Reading a nanobody's contact surface on tryptophan synthase alpha chain

The patch that this binder covers is a mixed one: loops with exposed backbone, the first turn of a helix, a few greasy strand residues and one prominent positive charge. It belongs to the tryptophan synthase alpha chain of Methanosarcina barkeri, an enzyme that helps make the amino acid tryptophan. The binder is a nanobody, a single antibody domain that touches its target mainly through three loops, CDR1 to CDR3. Everything here, structures and outcomes alike, is computed from predicted complexes and judged at the binding surface; nothing has been measured.

Target sequence: MERQKISEKFSELREKKEGALICYVMAGDPSAEKTGEIVKALVNGGADIIELGFPFSDPVADGPTIQVAGQRSLAAGMDTQRYFELIKNLDVGIPLVCMTYYNPVFRYGVEKFVEKAADAGISGLIVPDIPVEEAADLKNSCEKHGLDLIFLIAPTTTEGRVQKILERGSGFLYLVSRLGVTGAREDVSSSTRELLSRVETGLPKAVGFGISTGEQAAEVRDAGADAVIVGSAFVKIIDEGKDVNERLEALAKELKSGIKRAS
Starting binder: QVQLQESGGGLVQAGGSLRLSCAASGSSIRGYDVDWDRQAPGKQRELVATISSDGNTYYADSVKGRFTISRDNAKNTVYLQMNSLKPEDTAVYYCNAFNPRMSGLGDRYWGQGTQVTVSS

The two are predicted to dock like this:
Amino acid sequence: MERQKISEKFSELREKKEGALICYVMAGDPSAEKTGEIVKALVNGGADIIELGFPFSDPVADGPTIQVAGQRSLAAGMDTQRYFELIKNLDVGIPLVCMTYYNPVFRYGVEKFVEKAADAGISGLIVPDIPVEEAADLKNSCEKHGLDLIFLIAPTTTEGRVQKILERGSGFLYLVSRLGVTGAREDVSSSTRELLSRVETGLPKAVGFGISTGEQAAEVRDAGADAVIVGSAFVKIIDEGKDVNERLEALAKELKSGIKRAS
Amino acid sequence: QVQLQESGGGLVQAGGSLRLSCAASGSSIRGYDVDWDRQAPGKQRELVATISSDGNTYYADSVKGRFTISRDNAKNTVYLQMNSLKPEDTAVYYCNAFNPRMSGLGDRYWGQGTQVTVSS
Repeated sequence: MERQKISEKFSELREKKEGALICYVMAGDPSAEKTGEIVKALVNGGADIIELGFPFSDPVADGPTIQVAGQRSLAAGMDTQRYFELIKNLDVGIPLVCMTYYNPVFRYGVEKFVEKAADAGISGLIVPDIPVEEAADLKNSCEKHGLDLIFLIAPTTTEGRVQKILERGSGFLYLVSRLGVTGAREDVSSSTRELLSRVETGLPKAVGFGISTGEQAAEVRDAGADAVIVGSAFVKIIDEGKDVNERLEALAKELKSGIKRAS
Repeated sequence: QVQLQESGGGLVQAGGSLRLSCAASGSSIRGYDVDWDRQAPGKQRELVATISSDGNTYYADSVKGRFTISRDNAKNTVYLQMNSLKPEDTAVYYCNAFNPRMSGLGDRYWGQGTQVTVSS
């Protein structure tokens, strides 16, 4: 199975004048076999990129939903070798992205981890806890093996750090908007537009902030985003364990309908 | 896991002051950003103030100059000092905590809320 590169997916969508739906789930939650079904349901719903979380035994930065998902995955026997085997065996053609803490990468060996990720068919890495200032070895390994290294920008990210991220990032930029549970146009528009305006780049801009509805996705698209990132909404469906594949496909379809609008 | 409990709400006359507390338990909030949100009856929840793990702050325009967010990591608590209160500030106030490096996925710890009522 040959998988699209991230740049190829965004080029395809740009020709259609569509925004991308990026879906996050925890690999191996509730099991490796179920992850295959889950990813297929998301793709059937319209996912353009799948982010697969790498479960870690000390997930100090995870929120409540994702921390429990990681615990379920580890309890079901997920480890580094099984993670790469799971990814390699997924029968999907869209880009796959590994989202992981740095410690597992470092302990495995940076070059070795990146090589195994590339061999498994991963198109990019998100390692949110490595500062861009310390990412040179990881970036070099990713470039050597044809993987994108994706960095996060938040409203609290300093201007100096933004410039370093723009210099070293690839694939897409992961923009974290500040948004509570409000769907009010002013909150989504003002926060998202402000963040997007700080960043001038040729890379696609993907926005995440706890999006759970097609209306929110449409508002993010209208604000100028190239993609929306959705995580906890899918992980909650998986945690509930009821009609999972049907509900995942339906939610992905709703979200894709919101984000695919012409800019 | 982090559990959050708000306190310090109540009834106050316009022009008065209140200090809200968001006490964390189960884990340290060091390393987390913390927001205060509010929701008035029949309205959408809105961001009021945020404080980053490094102590940087952000305020909604409606509260700038009147509200101050602060943190005391040793007490595992974040505060919202609300001065010059107006009837329009009447709402349930919620704190929520998130790691900024993971916040794009929308996975936040939420408190249960504390009622603030400002009488004219």

Residues are numbered straight along each chain as shown. In the starting model, the binder's CDR3 does most of the work. Its L105 sits among the target's Y24, I66, M99 and G231, while its D107 hydrogen-bonds to the target's T65 and to the backbone of T65 and I66. From CDR1, the binder's D35 forms a salt bridge with the target's R178. Each step below tries substitutions on the best design so far, the parent.

1. A change is made to the binder's CDR3: D107H with R108F. The predicted outcome for binding is a large decline. In the parent, D107 holds T65 and I66 at the start of a target helix, while R108 sits close to R178, another positive charge. With H107 and F108 the model finds no reliable placement for the binder, so there are no new contacts to compare. A likely factor is the loss of aspartate's negative charge; removing the arginine from beside R178 does not make up for it. The starting design remains the parent.

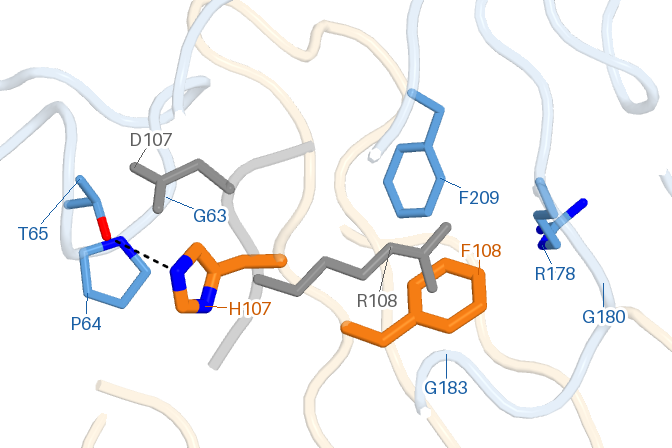
D107H and R108F near the target's G63, P64, T65 and R178, with old side chains in gray, new ones in orange and target residues in blue. In every panel, a dashed line is a polar contact in that particular model; the text goes by what most predictions agree on, which may be fewer bonds.

2. The S103A and G104A pair, also in CDR3, seems to help, and the predicted gain is large. S103 only grazes the target's V176 and F209, and A103 does much the same, adding G210. G104 has just a backbone-to-backbone hydrogen bond with F209; A104 keeps it and also touches Y174, V176 and G208. Elsewhere, the binder's D37 gains a salt bridge with R178, and its Y58 reaches S191. Alanine's small, nonpolar side chain probably suits this spot, though the two substitutions share the credit. This design becomes the parent.

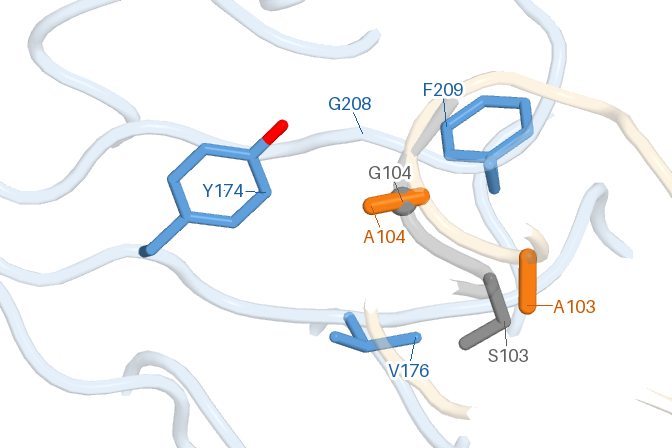
S103A and G104A beside the target's Y174, V176, G208 and F209.

3. P100Y with A104Q is worth a look, because it is predicted to impair binding to the target, by a plain margin. Both residues are in CDR3. Y100 still rests against V176, as P100 did. Q104 stays near Y174 and V176 but loses G208 and the backbone hydrogen bond with F209. The whole binder shifts, and D35 and D37 both let go of R178. Glutamine is larger and more polar than alanine, which may be what this snug site tolerates poorly. The parent stays as it was.

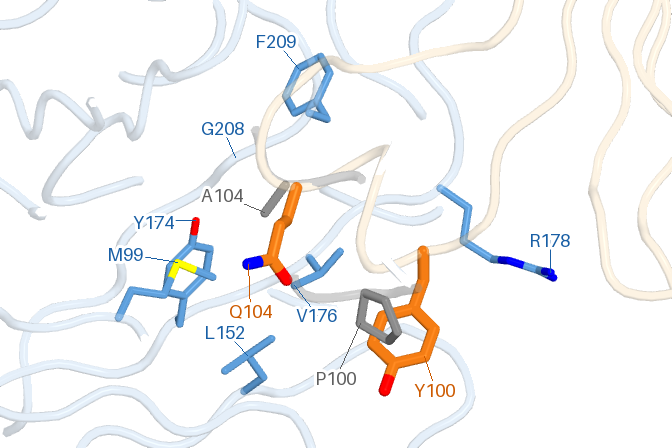
P100Y and A104Q with the target's L152, Y174, V176 and F209.

4. A change is made to the binder at two more CDR3 positions: L105E and D107N. The expected outcome for binding is a large decline. In the parent, L105 lies against Y24 and G231 and makes backbone hydrogen bonds to S232, while D107 grips the stretch from G63 to I66. With E105 and N107, no dependable pose emerges. A charged glutamate is probably a poor substitute for leucine in a largely nonpolar spot, and asparagine lacks aspartate's charge, but the pair cannot say which matters more. The parent is unchanged.

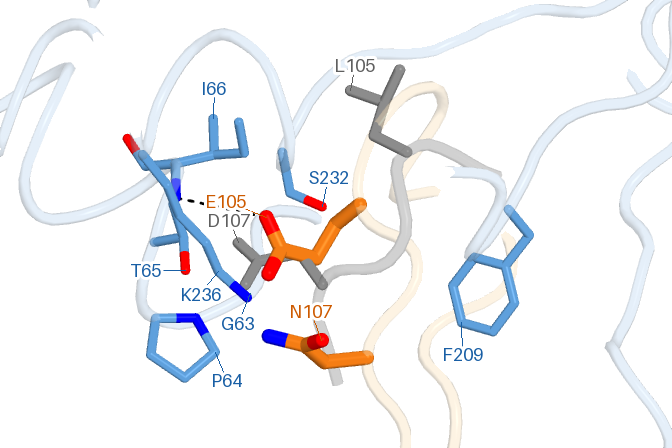
L105E and D107N near the target's G63, T65, I66 and S232.

5. The R101Q and Y109W pair seems to help, with a plain predicted improvement. Both residues are in CDR3. R101 has a salt bridge with the target's D62 and a hydrogen bond to its Y101. Q101 gives these up, touches M99, P128, L152 and Y174 instead, and hydrogen-bonds to Y174. W109 keeps its predecessor's hydrogen bond to the backbone of D62 and its contact with G63 and P64, but loses the hydrogen bond to Q67. An uncharged side chain that is still polar plausibly fits better at 101, though neither substitution is tested alone. This design is the new parent.

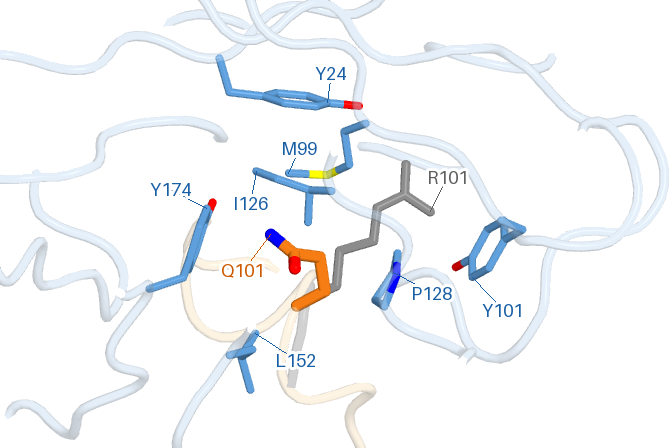
R101Q beside the target's M99, P128, L152 and Y174.

6. D35M with T57S is worth a look, because it is predicted to impair binding to the target, and severely. D35, in CDR1, forms a salt bridge with R178; M35 makes no steady contact. T57, in CDR2, merely brushes T156, and S57 loses even that. The binder shifts, D37 drops its own salt bridge with R178, and the binder's T50 leaves T156. Methionine carries no charge to pair with an arginine, which probably accounts for part of the loss. The parent is kept.

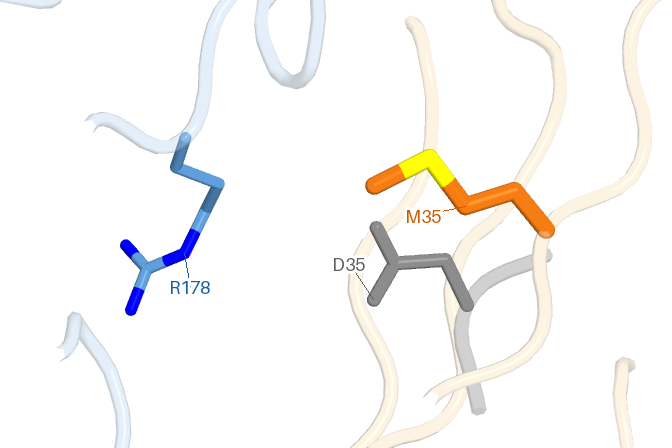
D35M and the target's R178.

7. A change is made to the binder in CDR3: Q101Y and W109Y, the second restoring the starting residue. The predicted outcome for binding is a decline, plain rather than large. Y101 actually touches more of the target than Q101 did, adding Y24 and I126, and swaps the hydrogen bond to Y174 for one to E51. Y109 stays against G63 and P64 but loses the hydrogen bond to the backbone of D62, and the binder's P100 leaves L152. The bulkier tyrosine at 101 may crowd its neighbors. The parent holds.

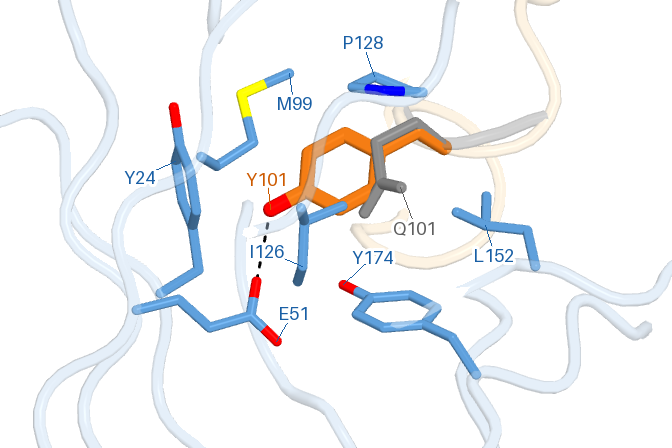
Q101Y among the target's Y24, E51, M99, I126 and Y174.

8. The D35H and Y58A pair seems to hurt, and the predicted loss is large. H35, in CDR1, has no steady contact where D35 had its salt bridge with R178. In CDR2, Y58 rests against P155 and S191 and hydrogen-bonds to E194; A58 reaches none of them. The binder moves, and D37 again loses R178. Alanine is probably too small to span the gap that tyrosine fills, but the change at 35 is tangled up in the same result. The parent stays.

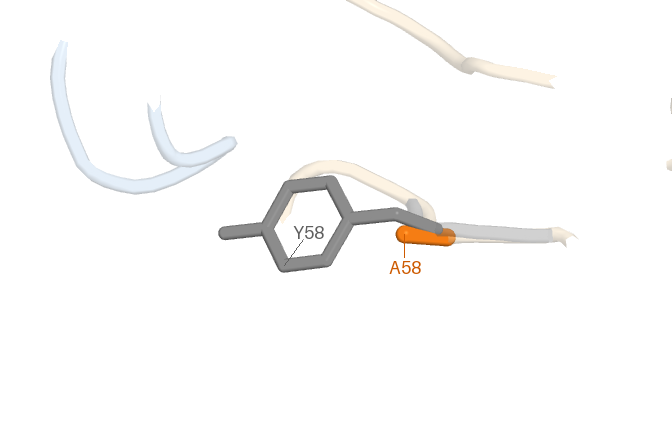
Y58A, with the old binder laid onto the new pose and no target residue close enough to be drawn.

9. P100I with R108G is worth a look, because it is predicted to impair binding to the target by a large margin. At 100, in CDR3, isoleucine keeps proline's contact with L152 and adds A154 and V176. Next to the framework, R108 lies along R178 despite the like charges, whereas G108 only grazes G63 and P64. The pose shifts, costing D37 its salt bridge with R178 and the binder's D54 its salt bridge with R161. Glycine has no side chain to cover R178, which may contribute. The parent is unchanged.

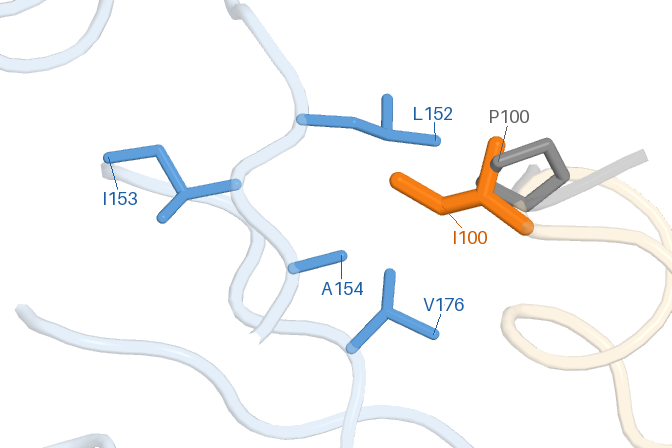
P100I beside the target's L152, A154 and V176.

10. A change is made to the binder that puts back two starting residues in CDR3: A103S and A104G. The modelled outcome for binding is a large decline. S103 grazes V176 and F209 much as A103 did. G104 keeps the backbone hydrogen bond with F209 but no longer touches Y174, V176 or G208. Farther off, T50 leaves T156 and D54 loses R161. The missing methyl group at 104 is a reasonable suspect, in line with step 2, though again both positions change together. The parent remains.

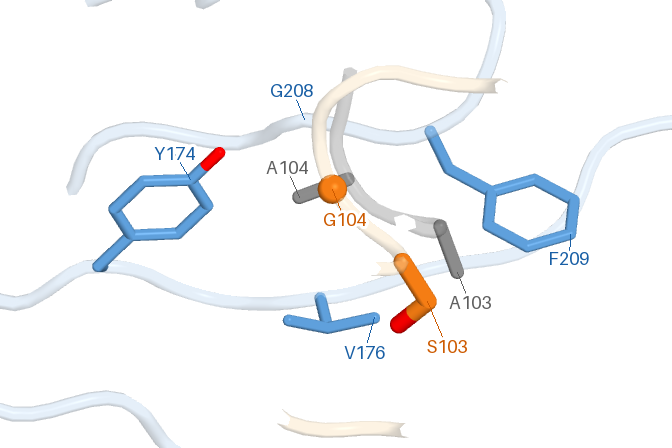
A103S and A104G beside the target's Y174, V176, G208 and F209.

11. The P100G and R108N pair, in CDR3, seems to hurt, with a large predicted loss. In the parent, P100 rests against L152 and R108 lies along R178. With G100 and N108 the model cannot settle on a trustworthy pose, so the contacts do not show what fails first. Both new side chains are smaller than the old ones, and lost coverage is a fair guess. The parent carries on.

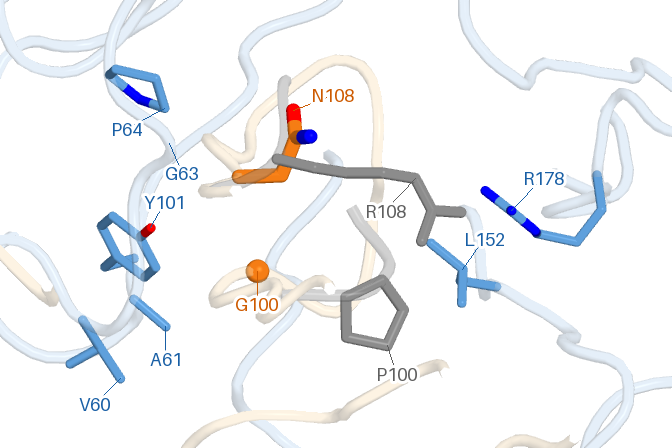
P100G and R108N, laid onto the earlier design's pose, near the target's A61, G63, L152 and R178.

12. N99W with D107I is worth a look, because it is predicted to impair binding to the target, again by a large margin. Both residues are in CDR3. N99 touches only A61, while W99 spreads over V60, A61, Y101 and D129. I107 keeps contact with G63 and I66 but loses every hydrogen bond that D107 made to G63, T65 and I66. Isoleucine's side chain cannot hydrogen-bond at all, so the extra tryptophan contact probably comes at too high a price. The parent stays in place.

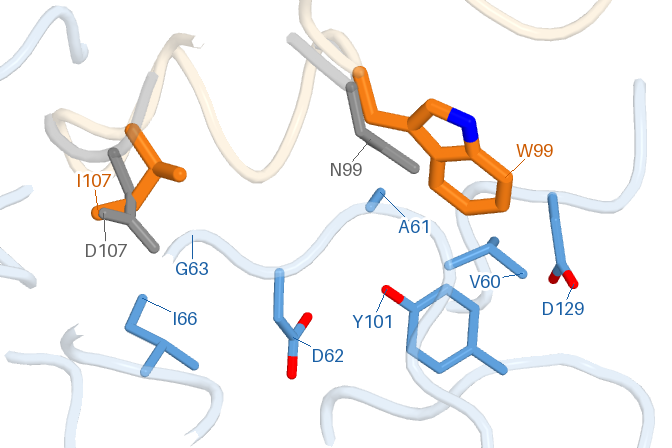
N99W and D107I near the target's V60, A61, G63, I66 and D129.

13. A change is made to the binder in CDR3: N99D and Q101R, the second a return to the starting residue. The expected outcome for binding is a plain decline. D99 still touches A61, as N99 did. R101 reaches P128 and D129 but gives up M99, L152 and Y174, including the hydrogen bond to Y174. D37 also loses R178. Arginine's charge is probably a poor match for the nonpolar residues that glutamine had settled against. The parent is retained.

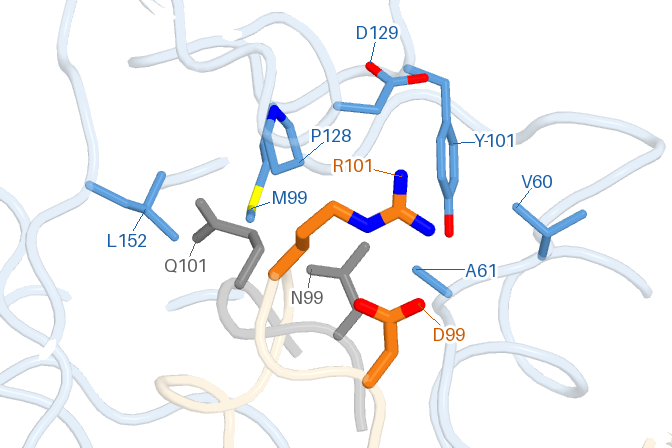
N99D and Q101R near the target's A61, M99, P128, D129 and L152.

14. The S52A and A104V pair seems to hurt, and the predicted loss is large. In CDR2, S52 rests against T156, and A52 barely reaches it. In CDR3, V104 keeps every contact that A104 made, including the backbone hydrogen bond with F209, so the contacts at 104 do not explain the result. The damage appears elsewhere: D35 loses its salt bridge with R178, and T50 leaves T156. Valine's extra bulk may be a little too much here, but that is only a guess. The parent stands.

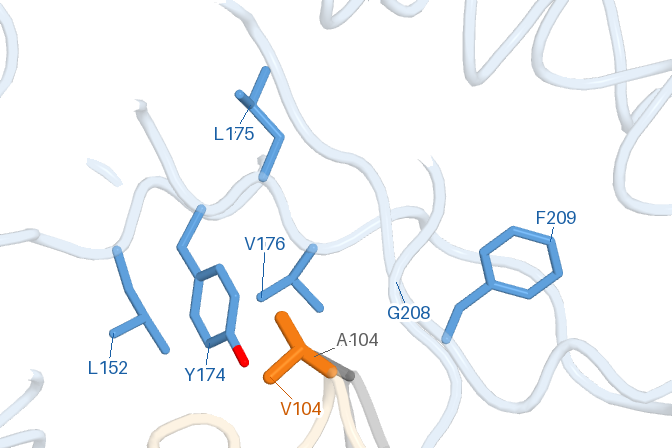
A104V beside the target's Y174, V176, G208 and F209.

15. G31L with Y58S is worth a look, because it is predicted to impair binding to the target, and heavily. G31, in CDR1, just grazes A61, and L31 finds no steady contact. In CDR2, S58 only skims V181, losing Y58's contacts with P155 and S191 and its hydrogen bond to E194. The binder shifts so far that D35 and D37 pair with R185 instead of R178. Serine is probably too short to do tyrosine's job. The parent is kept.

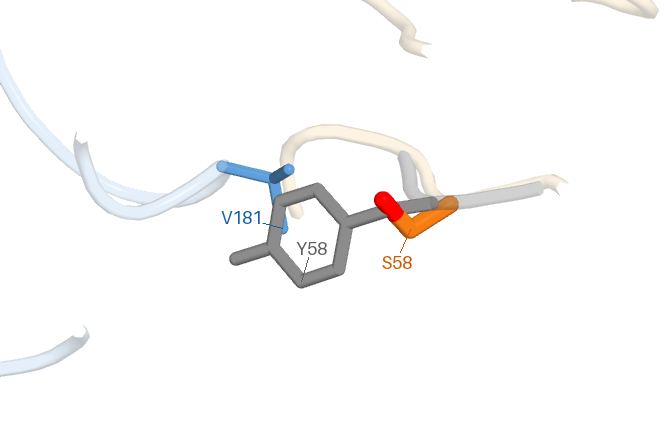
Y58S and the target's V181, with the old binder laid onto the new pose.

The best design overall is therefore the one from step 5, which carries S103A, G104A, R101Q and Y109W. It is predicted to bind far better than the starting binder, though whether it binds in reality is unknown.

Final binder: QVQLQESGGGLVQAGGSLRLSCAASGSSIRGYDVDWDRQAPGKQRELVATISSDGNTYYADSVKGRFTISRDNAKNTVYLQMNSLKPEDTAVYYCNAFNPQMAALGDRWWGQGTQVTVSS

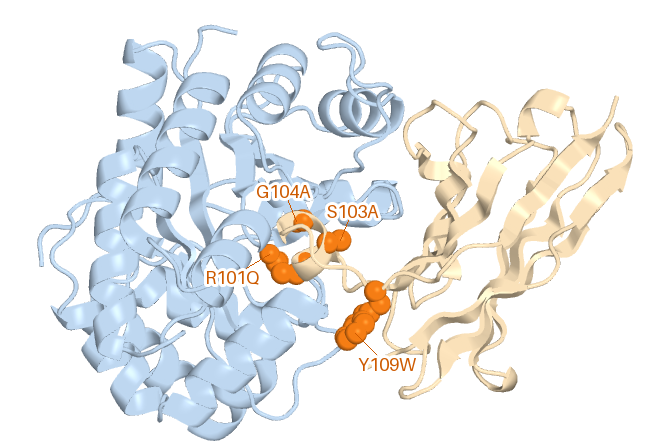
The whole final complex, with the target in pale blue, the binder in pale orange and the side chains that differ from the start as orange spheres.

What does this target want from a binder? The predictions favor an acidic side chain at 107, where aspartate hydrogen-bonds to the G63 to I66 stretch; histidine, asparagine and isoleucine all come with large losses. They favor aspartate at 35, and probably at 37, to pair with R178. At 104 they favor alanine: glycine, glutamine and valine all do worse, so a small nonpolar side chain seems best. At 101, glutamine does better than either arginine or tyrosine, which suggests something uncharged, polar and not too bulky. At 58, a tyrosine that reaches P155, S191 and E194 looks valuable, and L105 suits its nonpolar surroundings better than a charge would.

Other positions call for more caution. Proline at 100 and arginine at 108 are best left alone, even though R108 sits near a like charge, and tryptophan at 109 is favored only in company with glutamine at 101. Every step changes two residues at once, so each of these lessons is a lean, not a proof. The things to avoid are losing the charge that faces R178, putting a charge in the greasy spots, and adding bulk for its own sake: several substitutions gain contacts locally and are still predicted to bind worse.